# Mutating a minibinder against chorismate mutase

The target is a bacterial chorismate mutase.

Target sequence: MPQETAPAGDAVPEDLWRLRRSIDNIDAALVHMLAERFRVTREVGVLKAVHRLPPVDVSREEAQVAKLRGMADRAGLDADFAEDFIRRVMAEVVRQHGEIAAERRGS

Starting binder sequence: SDEEEAKLEKGKKKLKKKLKKLMKDNPKKYPPPRRKAIKKLFKLIDEANEESIGLVFILLFLGATDDEDIDLAEKLQDEFYDDLDDDD

Structure prediction before any mutation:
Amino acid sequence: MPQETAPAGDAVPEDLWRLRRSIDNIDAALVHMLAERFRVTREVGVLKAVHRLPPVDVSREEAQVAKLRGMADRAGLDADFAEDFIRRVMAEVVRQHGEIAAERRGS
Amino acid sequence: SDEEEAKLEKGKKKLKKKLKKLMKDNPKKYPPPRRKAIKKLFKLIDEANEESIGLVFILLFLGATDDEDIDLAEKLQDEFYDDLDDDD
């Protein structure tokens, strides 16, 4: 685990520094997980364009949202927020799939 | 309490061990970029308390590549919390 020291002199309290460091670690994990997720969905988008497959299965996506909501409830995360978050990620995937499809037609 | 903290730390060690075994046993499902993403969770697990550990399972859900991964994220969450709440 990397070690950081609190800034000297006019620094925030040590407890606040620890919380901010925890947030930084959370942000790093989130970014890495999202980056991997988008890498996989981009590969899916290429396959869909090549094989002219239909859009993402709506019933499967609704099942995933329901599962996330249950997991969020158990974790103490607002389930409405969790749903809004994942739907925004899903919307960005759809946008990227549209771009990939358009690029392949333009080739 | 010391008893609650000991249960939490035991659960964290168990969770990390399960994740390490999954990556070791399933190299095709866990290529290097995904292993790196999951290894970032180990730091979060180490630092987590009862209120924050739930985030780990949400991040596992976000990193899922198929329905098996989603089911696994839910299963790991259920097992973790059931072990904490089990007084039988």

All structures here, and every gain, loss or lack of change, are computed estimates rather than measurements.

## Trial 1: L62P

L62P ranks lower than the parent, here the starting design. In binder helix 3, L62 rests against target F85 and makes a backbone hydrogen bond to target R37. The variant cannot be placed reliably, possibly because proline distorts the helix and removes leucine's reach.

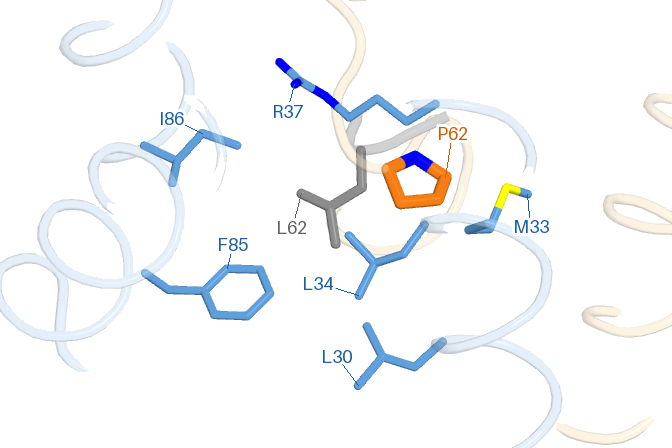
L62P laid onto the parent's pose near target R37 and F85, with the old side chain gray, the new one orange and target residues blue. Throughout, dashed lines are the polar contacts of just the one model drawn; only those that persist from model to model count as bonds in the text.

## Trial 2: K40R+Y81V

With K40R+Y81V, computed binding goes down. K40 in binder helix 2 lies against target A29 and H32, and Y81 in helix 4 against target R74. Valine may be too short to replace the ring, but the variant's pose is uncertain and either mutation could be responsible.

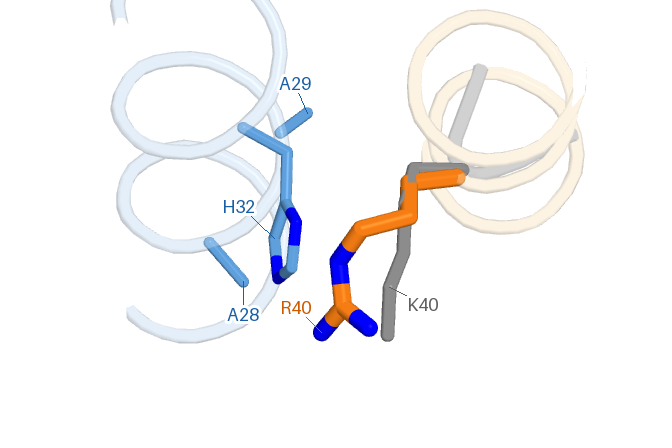
K40R beside target A28, A29 and H32.

## Trial 3: A73F

A73F ranks lower. A73 in binder helix 4 only grazes target M71. There may be no room for a phenyl ring here, though the model gives no dependable arrangement in which to check.

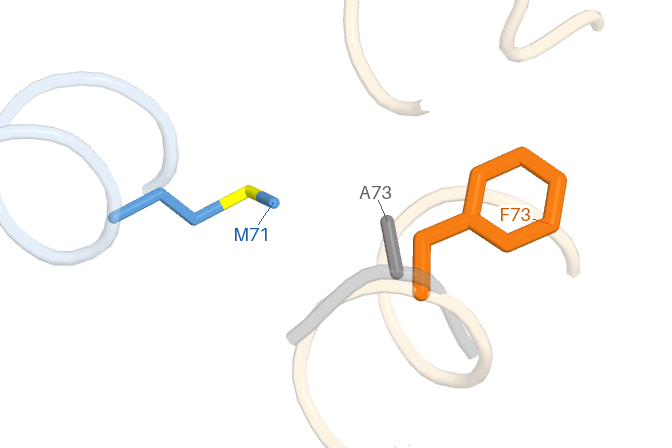
A73F beside target M71.

## Trial 4: P33A

Computed binding drops with P33A. Binder P33, in helix 2, makes only glancing contact with target E36 and R39, and the variant has no well-defined placement. Such faint contacts do not explain the loss.

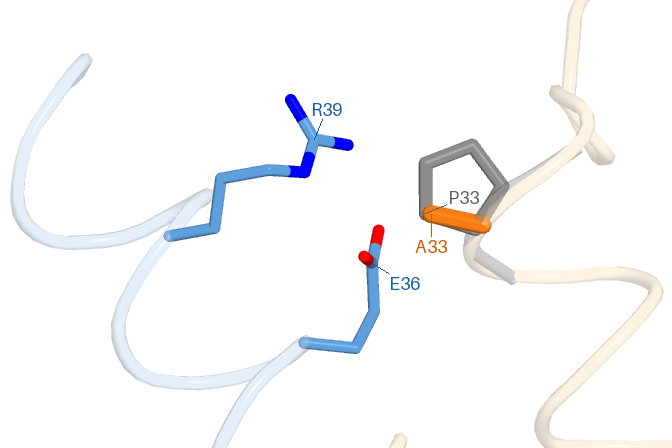
P33A laid onto the parent's pose near target E36 and R39.

## Trial 5: A37L+K40A+L62F

A37L+K40A+L62F ranks below the parent. Binder A37 sits against target H32 and M33, K40 against target A29 and H32, and L62 against target F85. The new complex is too uncertain to read. Crowding at 37 or 62 and lost coverage at 40 are all plausible.

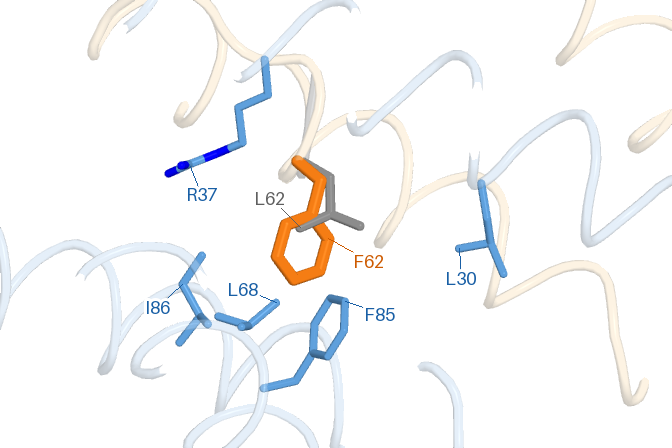
L62F near target L30, R37, F85 and I86.

## Trial 6: L62Y

L62Y lowers computed binding. Tyrosine brings a rigid ring and a polar hydroxyl to the spot where binder L62 meets target F85, and the pose is again unresolved. Proline, phenylalanine and tyrosine have each appeared here in lower-ranking variants, suggesting that the site suits leucine's size and shape.

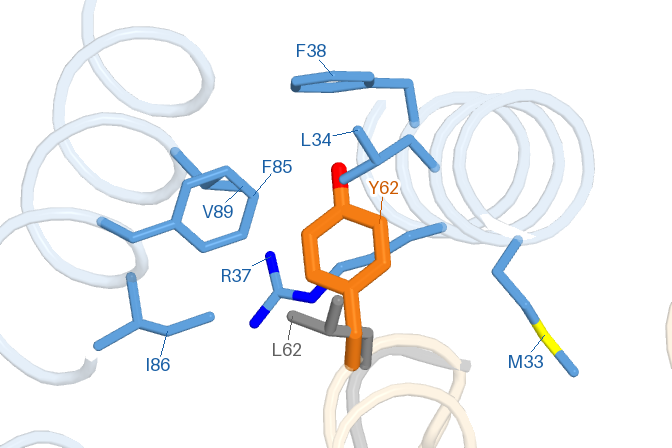
L62Y laid onto the parent's pose near target M33, R37, F85 and I86.

## Trial 7: K40L+K43V

K40L+K43V ranks higher and becomes the parent. Both helix 2 positions keep their partners: binder L40 lies against target A29 and H32, and V43 against target N25. The lysines make no salt bridges here, so nonpolar side chains probably cover the same surface without the cost of partly burying a charge. The gain belongs to the pair.

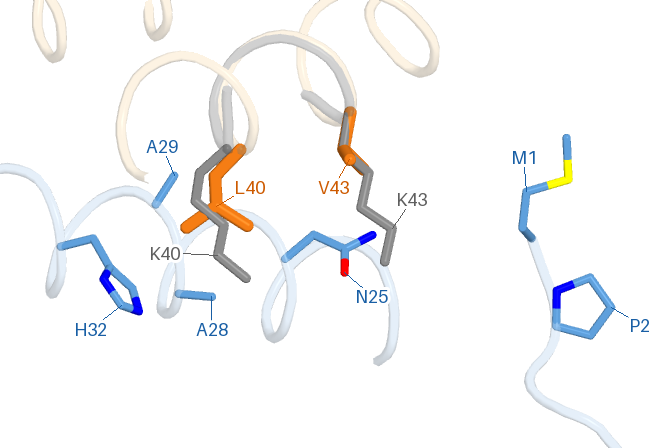
K40L+K43V beside target N25, A28, A29 and H32.

## Trial 8: G63M

Computed binding falls sharply with G63M. G63 in binder helix 3 just brushes target M33, and the variant yields no trustworthy pose. Glycine may allow a close approach that a long side chain obstructs.

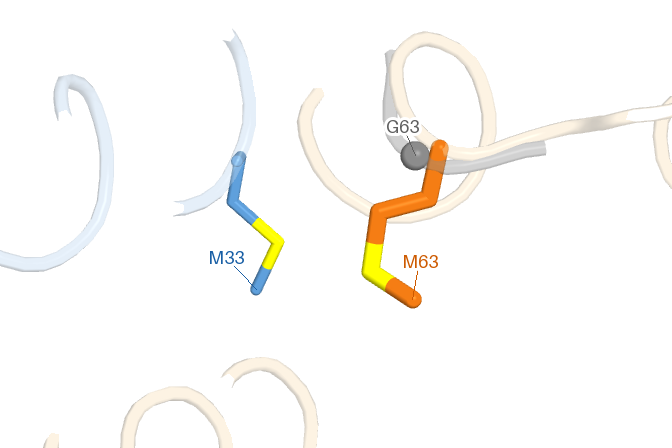
G63M beside target M33.

## Trial 9: Q77M

Q77M raises computed binding and is carried forward. Q77 in binder helix 4 lies against target M71 and R74 and hydrogen-bonds to the M71 backbone. Methionine gives up that bond, keeps both neighbors and also reaches target A75.

Elsewhere, binder E74 stops packing against target K67 and M71, and binder D82 loses its salt bridge to target R74. A flexible nonpolar side chain on this largely nonpolar patch appears to outweigh those losses.

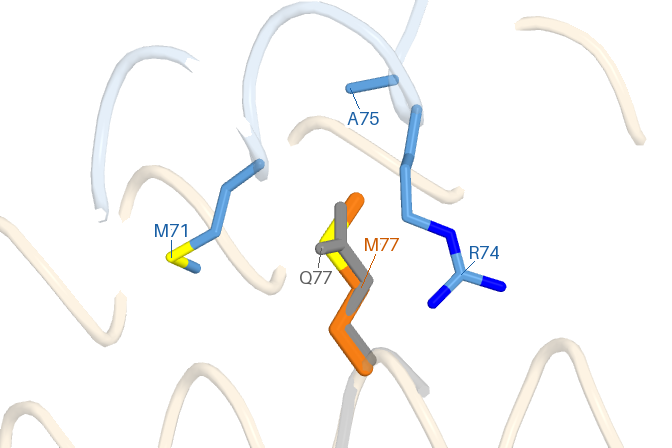
Q77M beside target M71, R74 and A75.

## Trial 10: F57H+E74M

F57H+E74M ranks far lower. In binder helix 4, position 74 trades its salt bridge with target K67 for packing against K67 and M71. Position 57 in helix 3 only skims target M71, before and after. The salt bridge from binder D82 to target R74 returns without rescuing the design. Losing the charge pair may be costly, or histidine may support the binder's own fold less well than phenylalanine.

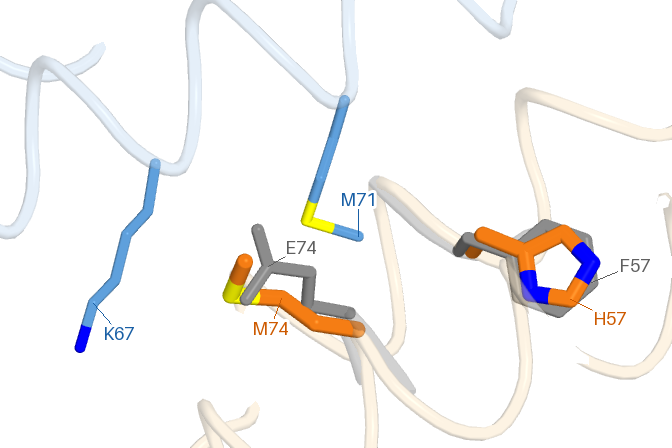
E74M and F57H near target K67 and M71.

## Trial 11: K20R

K20R leaves computed binding essentially unchanged, and the parent stays. Neither residue at this position in binder helix 1 makes lasting contact with the target, so a neutral result fits a swap that preserves charge.

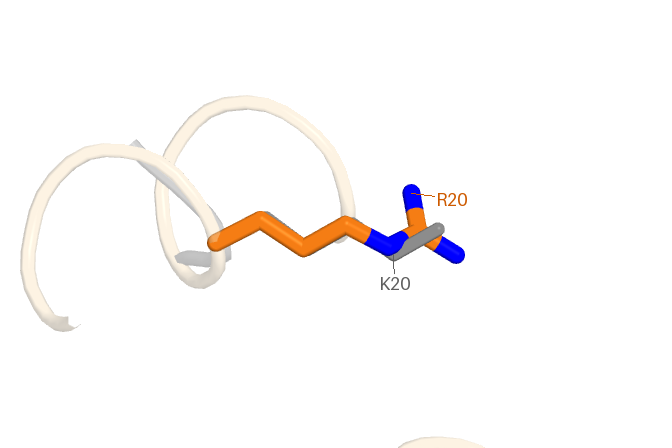
K20R, with no target residue close enough to be drawn.

## Trial 12: L40K+V43K+E50K

Computed binding goes down steeply with L40K+V43K+E50K. Binder L40 covers target A28, A29 and H32 in the current parent, and lysine loses A28. At binder position 43, the contact with target N25 becomes marginal. Loop position 50 stays clear of the target with either residue. Undoing trial 7 thus supports nonpolar residues at 40 and 43, although the charge reversal at 50 may contribute.

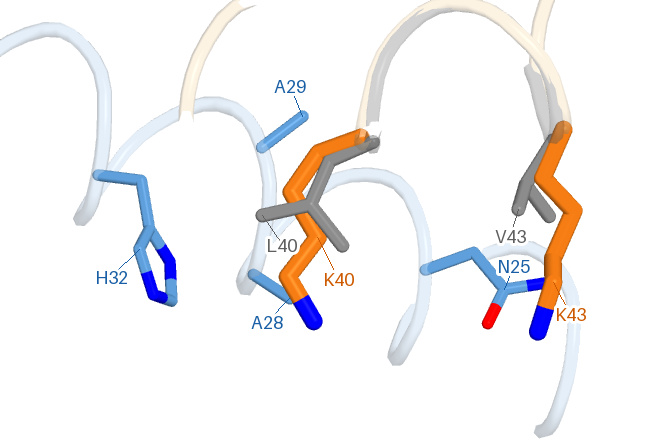
L40K+V43K beside target N25, A28, A29 and H32.

## Trial 13: L44F+D67E+E74D

L44F+D67E+E74D ranks far below the parent. L44 in binder helix 2 touches target N25, I26 and A29, whereas phenylalanine keeps only I26. In helix 4, lengthening D67 breaks its salt bridge with target R60, and shortening E74 moves its salt bridge from target K67 to R74.

Binder L55 also loses target I26, and binder L62 loses its backbone bond to target R37. The ring may shift the helices, and the length of each acid may matter, but these effects cannot be separated.

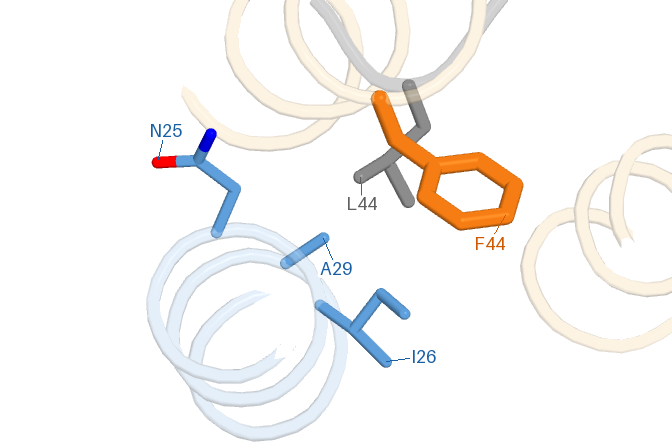
L44F beside target N25, I26 and A29.

## Trial 14: R34Y+L44I

R34Y+L44I ranks lower. In binder helix 2, tyrosine still lies against target E36 but lacks arginine's complementary charge. I44 keeps target N25 and I26 and loses A29. Binder E47 gains a salt bridge to target R21, while the backbone bond from binder L62 to target R37 disappears. Either mutation could account for the decline.

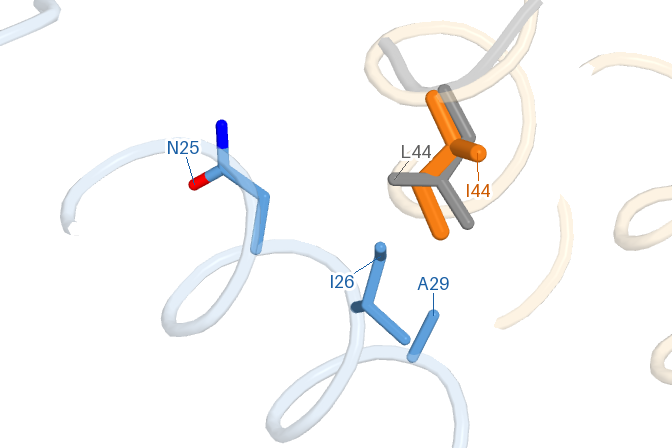
L44I beside target N25, I26 and A29.

## Trial 15: K36E+D67S

With K36E+D67S, computed binding goes down. Binder K36 in helix 2 rests on target H32, which glutamate hardly reaches. Serine at binder position 67 cannot keep the salt bridge to target R60, and the restored bridge from binder D82 to target R74 does not compensate. Both replacements of D67 lose the R60 pairing, which hints that aspartate fits best, though neither is tested alone.

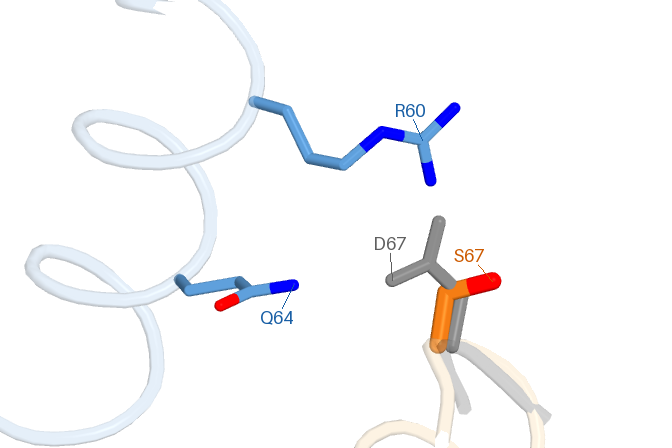
D67S near target R60 and Q64.

## Trial 16: L44V+E51K+L55G

L44V+E51K+L55G ranks far higher and is kept. Binder V44 holds target N25 and I26 but gives up A29. Loop position 51 only grazes target A75 with either charge. Position 55 in helix 3 loses its packing on target I26 and, as glycine, lightly touches A75. Binder E47 gains a salt bridge to target R21.

Smaller residues at 44 and 55 may let the helices settle more comfortably. However, the lower-ranking variant in trial 14 has the same partners at 44 and the same new salt bridge, so those contacts alone do not explain the gain, and no single mutation can take the credit.

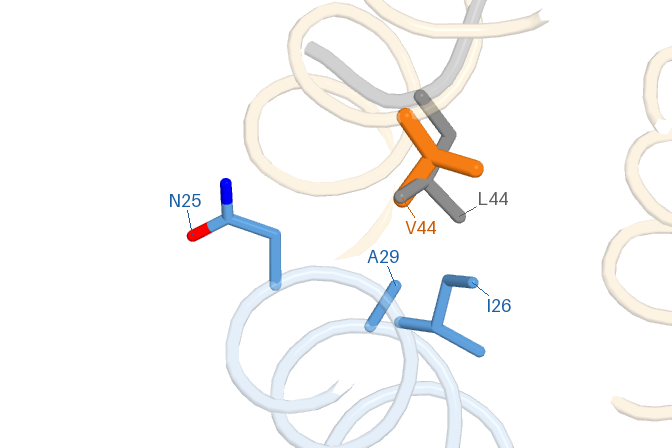
L44V beside target N25, I26 and A29.

## The resulting design

The best design overall carries K40L+K43V+L44V+E51K+L55G+Q77M. It ranks far above the starting binder, and its interface is predicted with confidence.

Final binder sequence: SDEEEAKLEKGKKKLKKKLKKLMKDNPKKYPPPRRKAIKLLFVVIDEANEKSIGGVFILLFLGATDDEDIDLAEKLMDEFYDDLDDDD

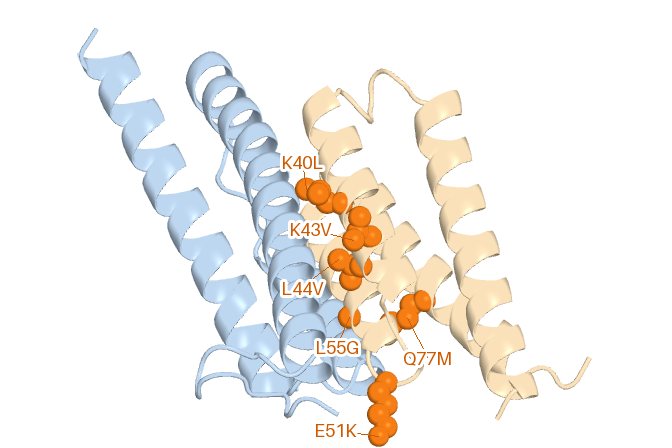
The whole final complex, with the target pale blue, the binder pale orange and the side chains that differ from the start as orange spheres.

## What this target wants

Along binder helix 2, the predictions favor compact nonpolar side chains against the target surface from N25 to M33: leucine at 40 and valine at 43 and 44, alongside the original A37 and L41. The valine at 44 is favored only as tested, together with K51 and G55.

In binder helix 3, I58, L59, F61 and L62 supply a hydrophobic center against target L30, L68, M71, F85 and I86, with backbone bonds to target R37. Of these four, only L62 is varied, and leucine remains preferred. In helix 4, methionine at 77 is favored over glutamine for the patch at target M71, R74 and A75.

Around this center, the modelled interface pairs acids with the target's basic residues: binder E47 with target R21, binder D67 with target R60, binder D71 and E74 with target K67, and binder D78 with target R74. The bridge from binder D82 appears dispensable.

On the binder, the predictions argue against bulk at 63 or 73, proline or aromatic rings at 62, and replacing P33 with alanine. With less certainty, since the mutations come in groups, they also disfavor lysines at 40 and 43, a ring at 44, and changing the length or charge of the acids at 67 and 74.